The target is a PIN domain-containing protein from Ignavibacteria, and the sequence used here may represent just one domain of it.

Target sequence: MGYLLDSNIIIYASKVENEYVREFIKLNSPFVSFVSVIEVMGFNFPKIEEKEFLEDFFQSAIIHLITNETIKKAVLLKQNKKIALGDSIIAATAIENNLTLVTHNTKDFNWIENLSILDPIKEQ

Starting design, a 65-residue minibinder: QKTVRAKRRSSFFDSSFSSARSSFFSSSGGGGSKTSIFLSRIYDFFEVDEEQEEILRLIVLLEQQ

The two are predicted to dock like this:
């Protein structure tokens, strides 16, 4: 059983107040999609400690490539419901590889059949 | 061939990358050259084949619109 992080969880983990998320990552060594590299690395981080965390995170991460099977599944998801391109690729990657998707935005994904979801964040 | 790791421990956020990234996401025009530099830096950090590069290029272009 493995985990796949959505892009927002990676960003949350870079914030000083979200130690719980960093502990989850440390314990479970989750995977990421290559689309998250683009989305997170393109995000503007004003604090040096956030940049340092993300650099270390991606240096050690195991990253799923986007395959033709990933694209086929993402297309089917987008035909079913309005879903952002990045989210469709992340969900498709999780399904393709039997990974549990780790996300705080569960309503964007909970309609998807054959997708296991874990919200690592308790409401503050 | 479904996964990749970073090639080596090196700074991903050096000054040349920060400049390319900033131009890539904040520019309203002339983005084609800046998009290539941004992706080239990502490809330098990860070992990916030409097919993966093309897929990522298309995704970046679609997400900009």
């Amino acid at each position: 059983m493995g985990y796949l992080l959505d892009s927002n969880i990676i960003i949350y983990a870079s914030k000083v107040e979200n130690e719980y998320v960093r502990e989850f990552i440390k314990l479970n060594s989750p995977f990421v999609s290559f689309v998250s590299v683009i989305e997170v690395m393109g995000f503007n981080f004003p604090k040096i400690e956030e940049k340092e965390f993300l650099e270390d995170f991606f240096q050690s991460a195991i990253i799923h490539l986007i395959t033709n099977e990933t694209i086929k599944k993402a297309v089917l998801l987008k035909q079913n419901k309005k879903i952002a391109l990045g989210d469709s690729i992340i969900a498709a990657t999780a399904i393709e590889n039997n990974l549990t998707l780790v996300t705080h935005n569960t309503k964007d994904f909970n309609w998807i059949e054959n997708l296991s979801i874990l919200d690592p964040i308790k409401e503050q | 061939q479904k996964t990749v790791r970073a090639k080596r421990r090196s700074s991903f956020f050096d000054s040349s990358f920060s400049s390319a990234r900033s131009s890539f996401f904040s520019s309203s025009g002339g983005g084609g050259s800046k998009t290539s530099i941004f992706l080239s830096r990502i490809y330098d950090f990860f070992e990916v084949d030409e097919e993966q590069e093309e897929i990522l290029r298309l995704i970046v272009l679609l997400e900009q619109q």

The site is largely helical, with a nonpolar surface formed by target F34, V37, I38, M41 and F58, bordered by E55 and Q59, and an adjoining loop from A61 to T67. The starting binder lays its N-terminal residues along this loop, brings its second and third helices against the region around target F34, and reaches target M41 with loop phenylalanines. All structures and binding outcomes below are computer predictions, not measurements. Each round mutates the template, the best binder found up to that point.

## Round 1: F13Y and Q64Y

Binder F13, in a loop, packs against target M41, K51, L54 and E55, while Q64, in the third helix, has no steady contact. With tyrosine at both positions, predicted affinity increases, and this design becomes the template. The binder shifts: Y13 moves to target K26, Y64 grazes target G42, and binder F24 and F25 take over contacts with target E55, M41 and K51. The gain may come from this rearrangement, but neither mutation can be credited alone.

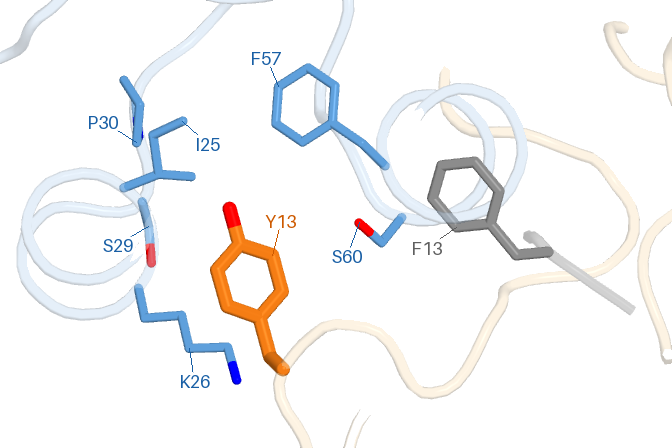
F13Y near target K26, F57 and S60, with the old binder laid onto the new pose; in close-ups the old side chain is gray, the new one orange and target residues blue. Dashes in these pictures mark polar contacts in a single prediction; a bond that most other predictions lack is treated as absent in the text.

## Round 2: S11E

Binder S11 is a loop residue without a steady target contact. The glutamate variant scores below the template and is set aside. The model cannot place it with confidence, so contacts offer no explanation, although a new negative charge might be unwelcome at a site that includes target E55.

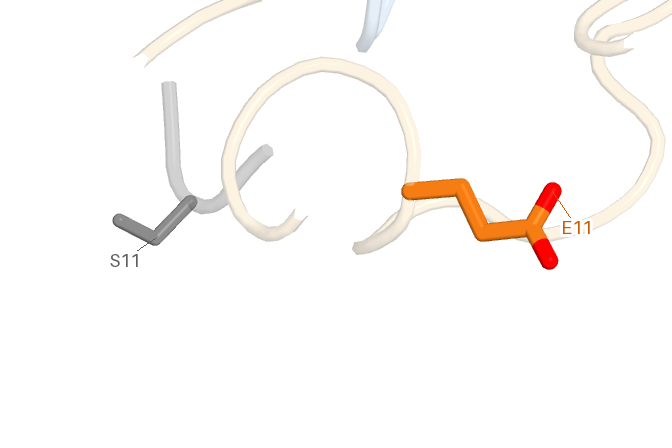
S11E laid onto the earlier design's pose, with no target residue near enough to draw.

## Round 3: F24L

The loop residue F24 of the binder rests on target M41 and E55. Replacing its ring with leucine increases predicted affinity, and the mutation is kept. L24 lies against target F43 in a shifted pose, where binder F12 regains target M41 and a backbone hydrogen bond to E55, and binder S11 also bonds to E55. The smaller side chain may let the loop settle more favorably, even though binder F25 leaves target M41 and K51.

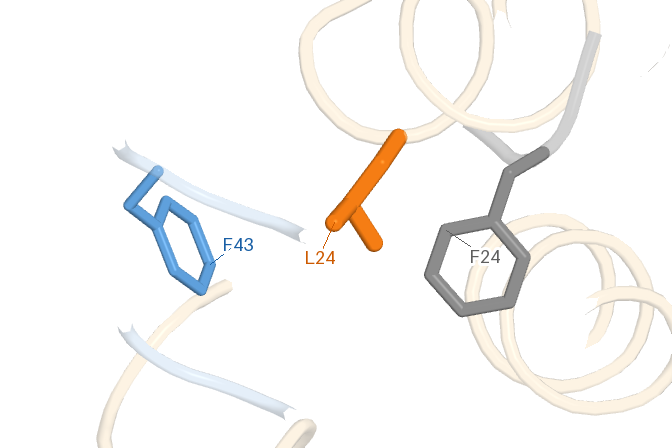
F24L beside target F43, with the old binder laid onto the new pose.

## Round 4: R9E and L56I

Binder R9, in the N-terminal loop, forms a salt bridge with target D56, and binder L56, in the third helix, packs on target F34. Together the mutations decrease predicted affinity, so the template stands. E9 has no steady contact, whereas I56 keeps target F34 and adds I38. Charge reversal is the likelier cause, since it replaces an attraction to aspartate with potential repulsion.

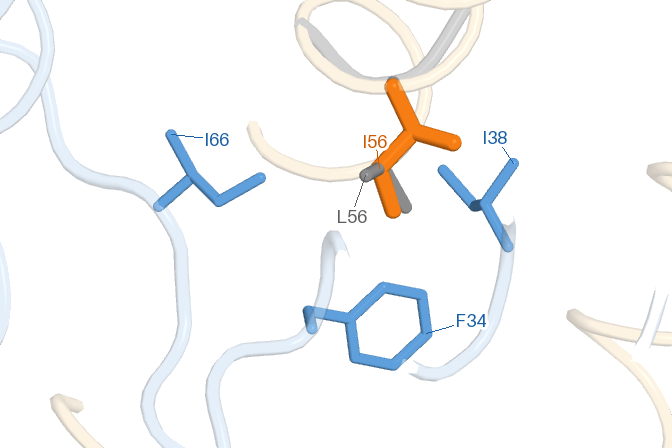
L56I with target F34, I38 and I66.

## Round 5: R5N

Near the N-terminus, binder R5 packs along target I62 and hydrogen bonds to the backbone of target S60. The asparagine variant scores far below the template and is dropped. No reliable pose emerges. Arginine offers a long aliphatic stem with a hydrogen bond donor at its tip, and asparagine is probably too short to serve both roles.

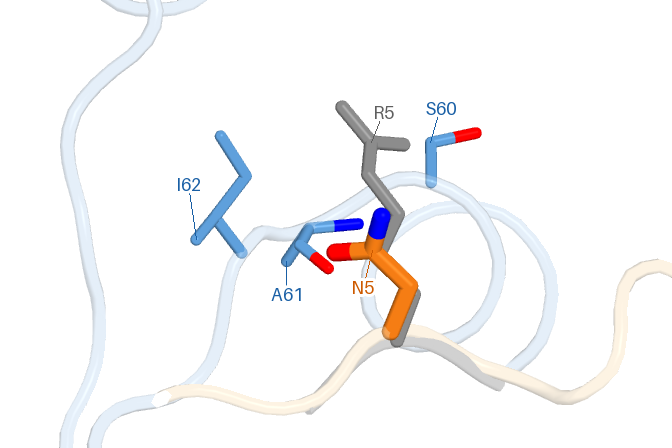
R5N with target S60, A61 and I62.

## Round 6: F25Y and F46V

Binder F25 touches target F43 and F45, while binder F46, in the loop between the second and third helices, sits against target F34, V37 and I63. Predicted affinity falls sharply for the double mutant, which is discarded. Its placement is uncertain. Valine would cover much less of the nonpolar patch than a phenyl ring, but the new hydroxyl at position 25 could also be responsible.

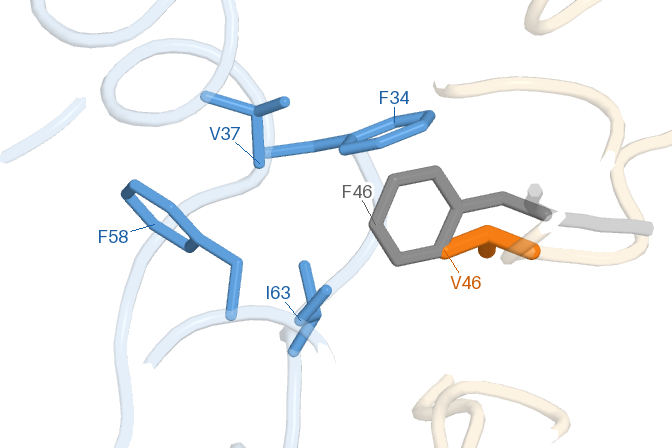
F46V with target F34, V37, F58 and I63.

## Round 7: S22V, S33N and I42L

Binder S22, in the first helix, and S33, in a loop, have no steady contacts; I42, in the second helix, packs on target F34 and V37. This combination scores below the template and is not retained. L42 keeps only target F34, V22 brushes target Q59, and N33 makes no lasting contact. The pose also shifts, with binder S23 and L24 replacing S11 and F12 at target E55. Poorer packing at position 42 is plausible, but the effects cannot be separated.

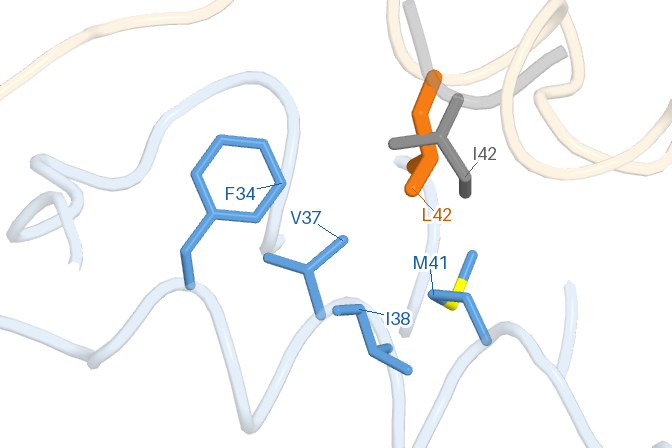
I42L with target F34, V37, I38 and M41.

## Round 8: F12W

Binder F12 packs against target M41, E55, F58 and Q59, and its backbone hydrogen bonds to E55. Enlarging it to tryptophan decreases predicted affinity, leaving the template unchanged. W12 retains only target M41, and the neighboring binder S11 and Y13 lose their hydrogen bonds to target E55. The indole seems too bulky to fit without displacing the loop.

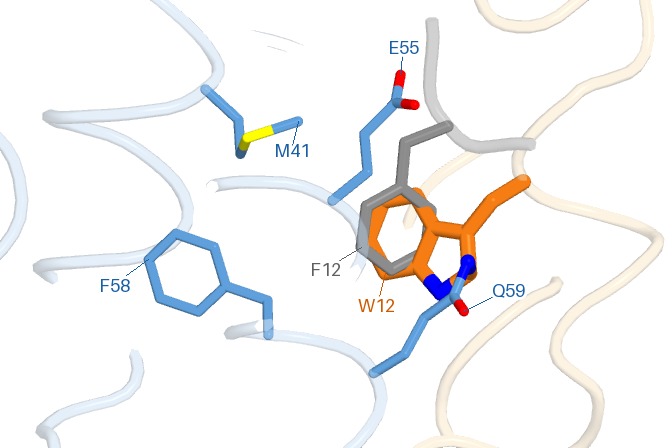
F12W with target M41, E55, F58 and Q59.

## Round 9: A6G

Binder A6 rests its methyl group on target Q59. Removing that group brings a large decrease in predicted affinity, and alanine stays. The glycine variant has no dependable pose. Besides giving up a small contact, glycine makes the backbone more flexible, which may loosen the N-terminal segment's hold on the target loop.

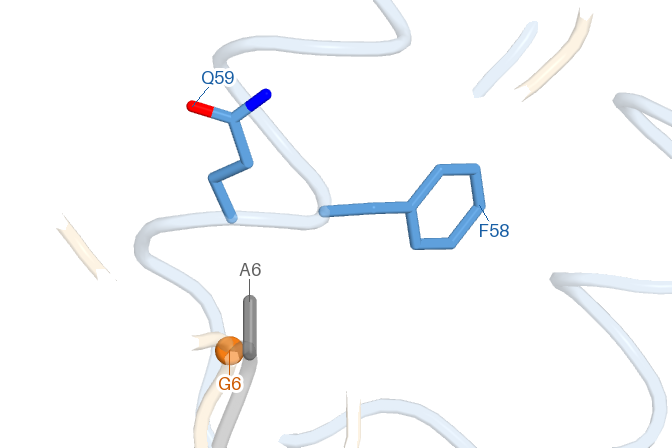
A6G with target F58 and Q59.

## Round 10: S11V

In the current template, binder S11 hydrogen bonds to target E55. With valine there, the design scores below the template and is rejected. V11 only skims E55; elsewhere binder F45 gains target Q59 and binder I42 loses target V37. Neither valine nor the earlier glutamate can normally donate a side-chain hydrogen bond to a carboxylate, which may explain the preference for serine in this pose.

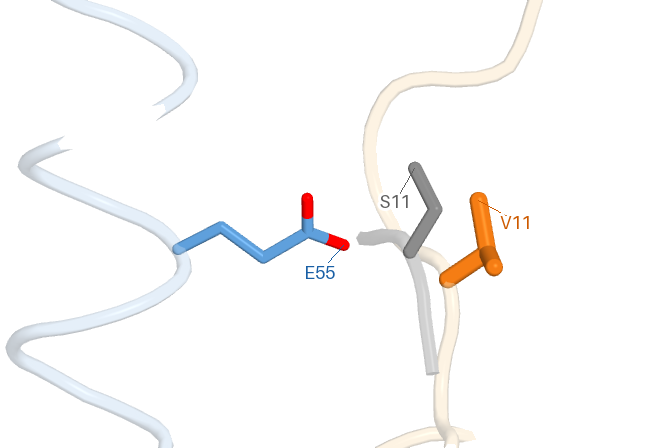
S11V beside target E55.

## Round 11: F38I

Binder F38, in the second helix, lies on target I38 and G42. Predicted affinity increases with isoleucine, giving a new template. Binder I38 packs on target M41, and the pose shifts again: binder L24 takes up target M41, F58 and a backbone hydrogen bond to E55, while binder S11 and F12 give up their bonds to E55. The more compact side chain apparently makes room for a different loop segment to occupy this surface.

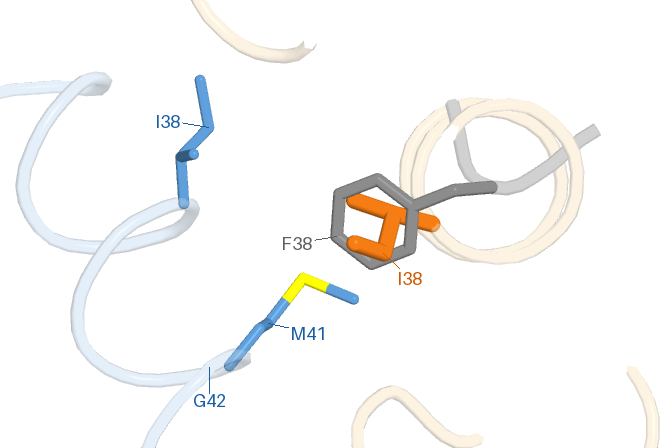
F38I with target I38, M41 and G42.

## Round 12: K2F, F46H and E63T

Binder K2 pairs backbone to backbone with target L65, F46 covers target F34, V37 and I63, and E63, in the third helix, lies close to the like-charged target E39. The triple mutant scores far below the template and goes no further. It cannot be positioned confidently, and any relief of charge repulsion is evidently insufficient. As in round 6, F46 is replaced, here by a more polar ring, which implicates that position without isolating it.

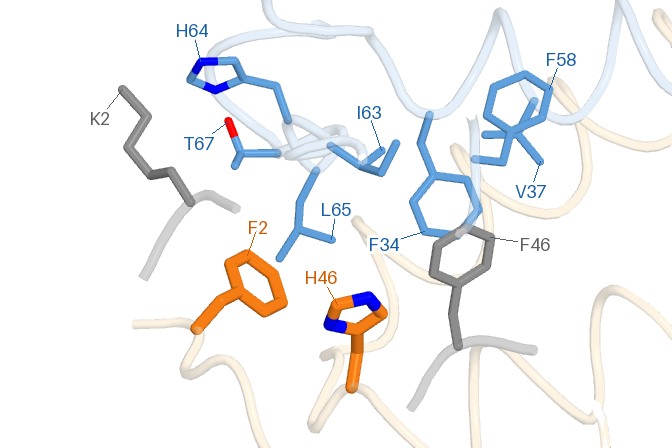
F46H and K2F laid onto the earlier design's pose, with target residues including F34, V37, I63 and L65.

## Round 13: A6V, I42V and I55A

Binder A6 contacts target Q59, I42 contacts target F34 and M41, and I55, in the third helix, contacts target I66 and I71. Predicted affinity drops steeply, and none of these mutations is kept. The model finds no convincing arrangement. Two mutations trim nonpolar side chains at the interface and the third adds branching at a position that also disfavors glycine, so any of them could contribute.

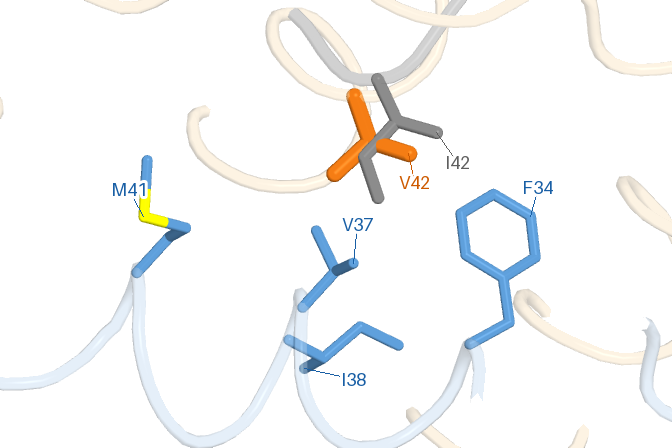
I42V with target F34, V37, I38 and M41.

## Round 14: R5H, F45N and E63D

Binder R5 engages target S60 and I62; binder F45, in the second helix, packs on target E55, F58 and Q59; and binder E63 remains near target E39. The variant falls far below the template in predicted affinity and is discarded. H5 keeps target I62 but loses the S60 bond, and N45 and D63 make no steady contacts. Binder F25 also loses target K51 and F58. Round 5 makes the arginine replacement a suspect, though the other mutations may share the cost.

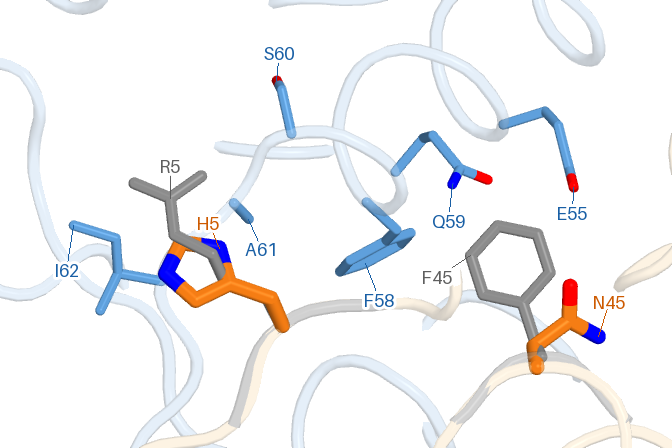
R5H and F45N with target E55, F58, Q59, S60 and I62.

## Round 15: F25M

Binder F25 now nestles among target V40, M41, F45, K51, L54 and F58. Methionine decreases predicted affinity, so phenylalanine remains. M25 holds no steady contact despite being hydrophobic, suggesting that this pocket suits a flat, rigid ring better than a flexible chain.

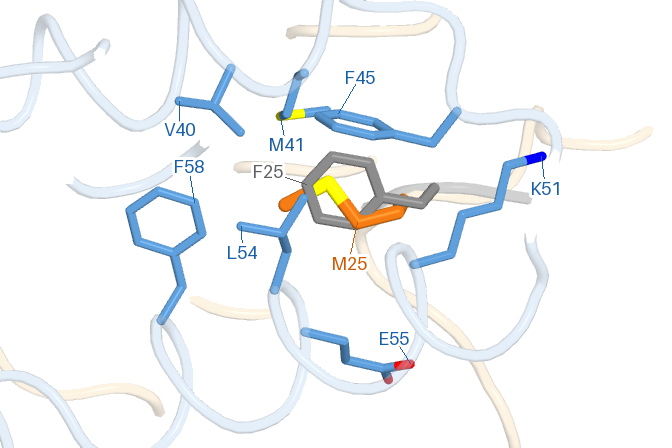
F25M with target V40, M41, F45, K51, L54, E55 and F58.

## Round 16: I37N, F45T and L56I

In the binder's second helix, I37 has no steady contact and F45 packs on target E55, F58 and Q59; binder L56 touches target F34. This design scores above the template, and all three mutations are adopted. N37 and T45 have no steady contacts, I56 stays on target F34, and binder F25 gains packing and a backbone hydrogen bond with target E55. Removing the ring at position 45 may let F25 settle closer, although no mutation is isolated. That ring is evidently dispensable here, which points toward the other mutations in round 14.

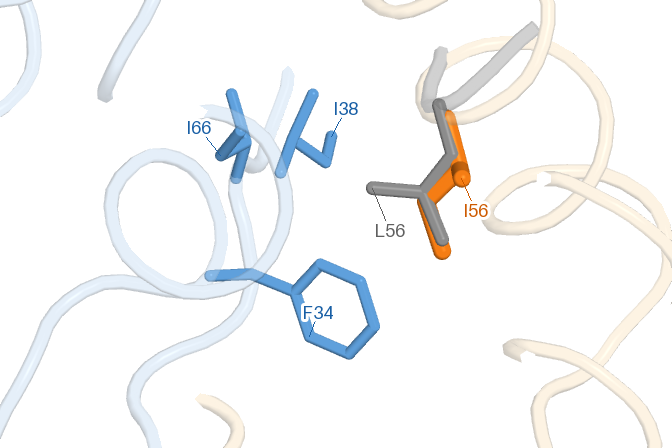
L56I with target F34, I38 and I66.

## The final design

The best design is that of round 16, carrying F13Y, F24L, I37N, F38I, F45T, L56I and Q64Y. Its predicted affinity is far above that of the starting binder, and its interface is modelled with confidence.

Final sequence: QKTVRAKRRSSFYDSSFSSARSSLFSSSGGGGSKTSNILSRIYDTFEVDEEQEEIIRLIVLLEYQ

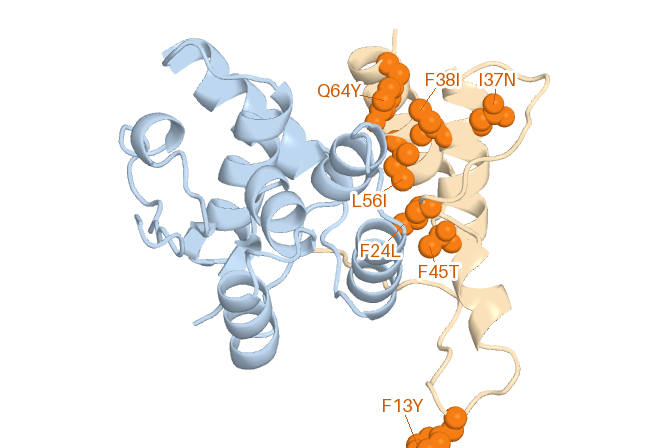
The whole final complex, with the target pale blue, the binder pale orange and side chains that differ from the start as orange spheres.

The predictions favor an extended N-terminus whose K2 and V4 pair with the backbone of target L65 and I63. Arginine at binder position 5 and alanine at 6 have the support of single mutations, although the final R5 packs on target I62 without its earlier S60 bond.

Around target M41 and F58, they favor leucine at binder position 24, phenylalanine at 25 and isoleucine at 38, with the backbones of L24 and F25 bonding to target E55. The surface spanning target F34, V37, I38, I63, I66 and I71 is covered by nonpolar side chains: binder I42, F46, I55, I56, I59 and V60. Evidence for these is less direct, coming from combined mutations or contacts alone. Binder Y64 adds hydrogen bonds to the backbone of target I38 and G42, while position 45 needs no ring.

The predictions disfavor shortening binder R5, glycine at 6, methionine at 25 and, less certainly, smaller or more polar residues at 46. In the earlier poses they also disfavor tryptophan at binder position 12, replacing S11 with valine or glutamate, and probably an acidic residue facing target D56.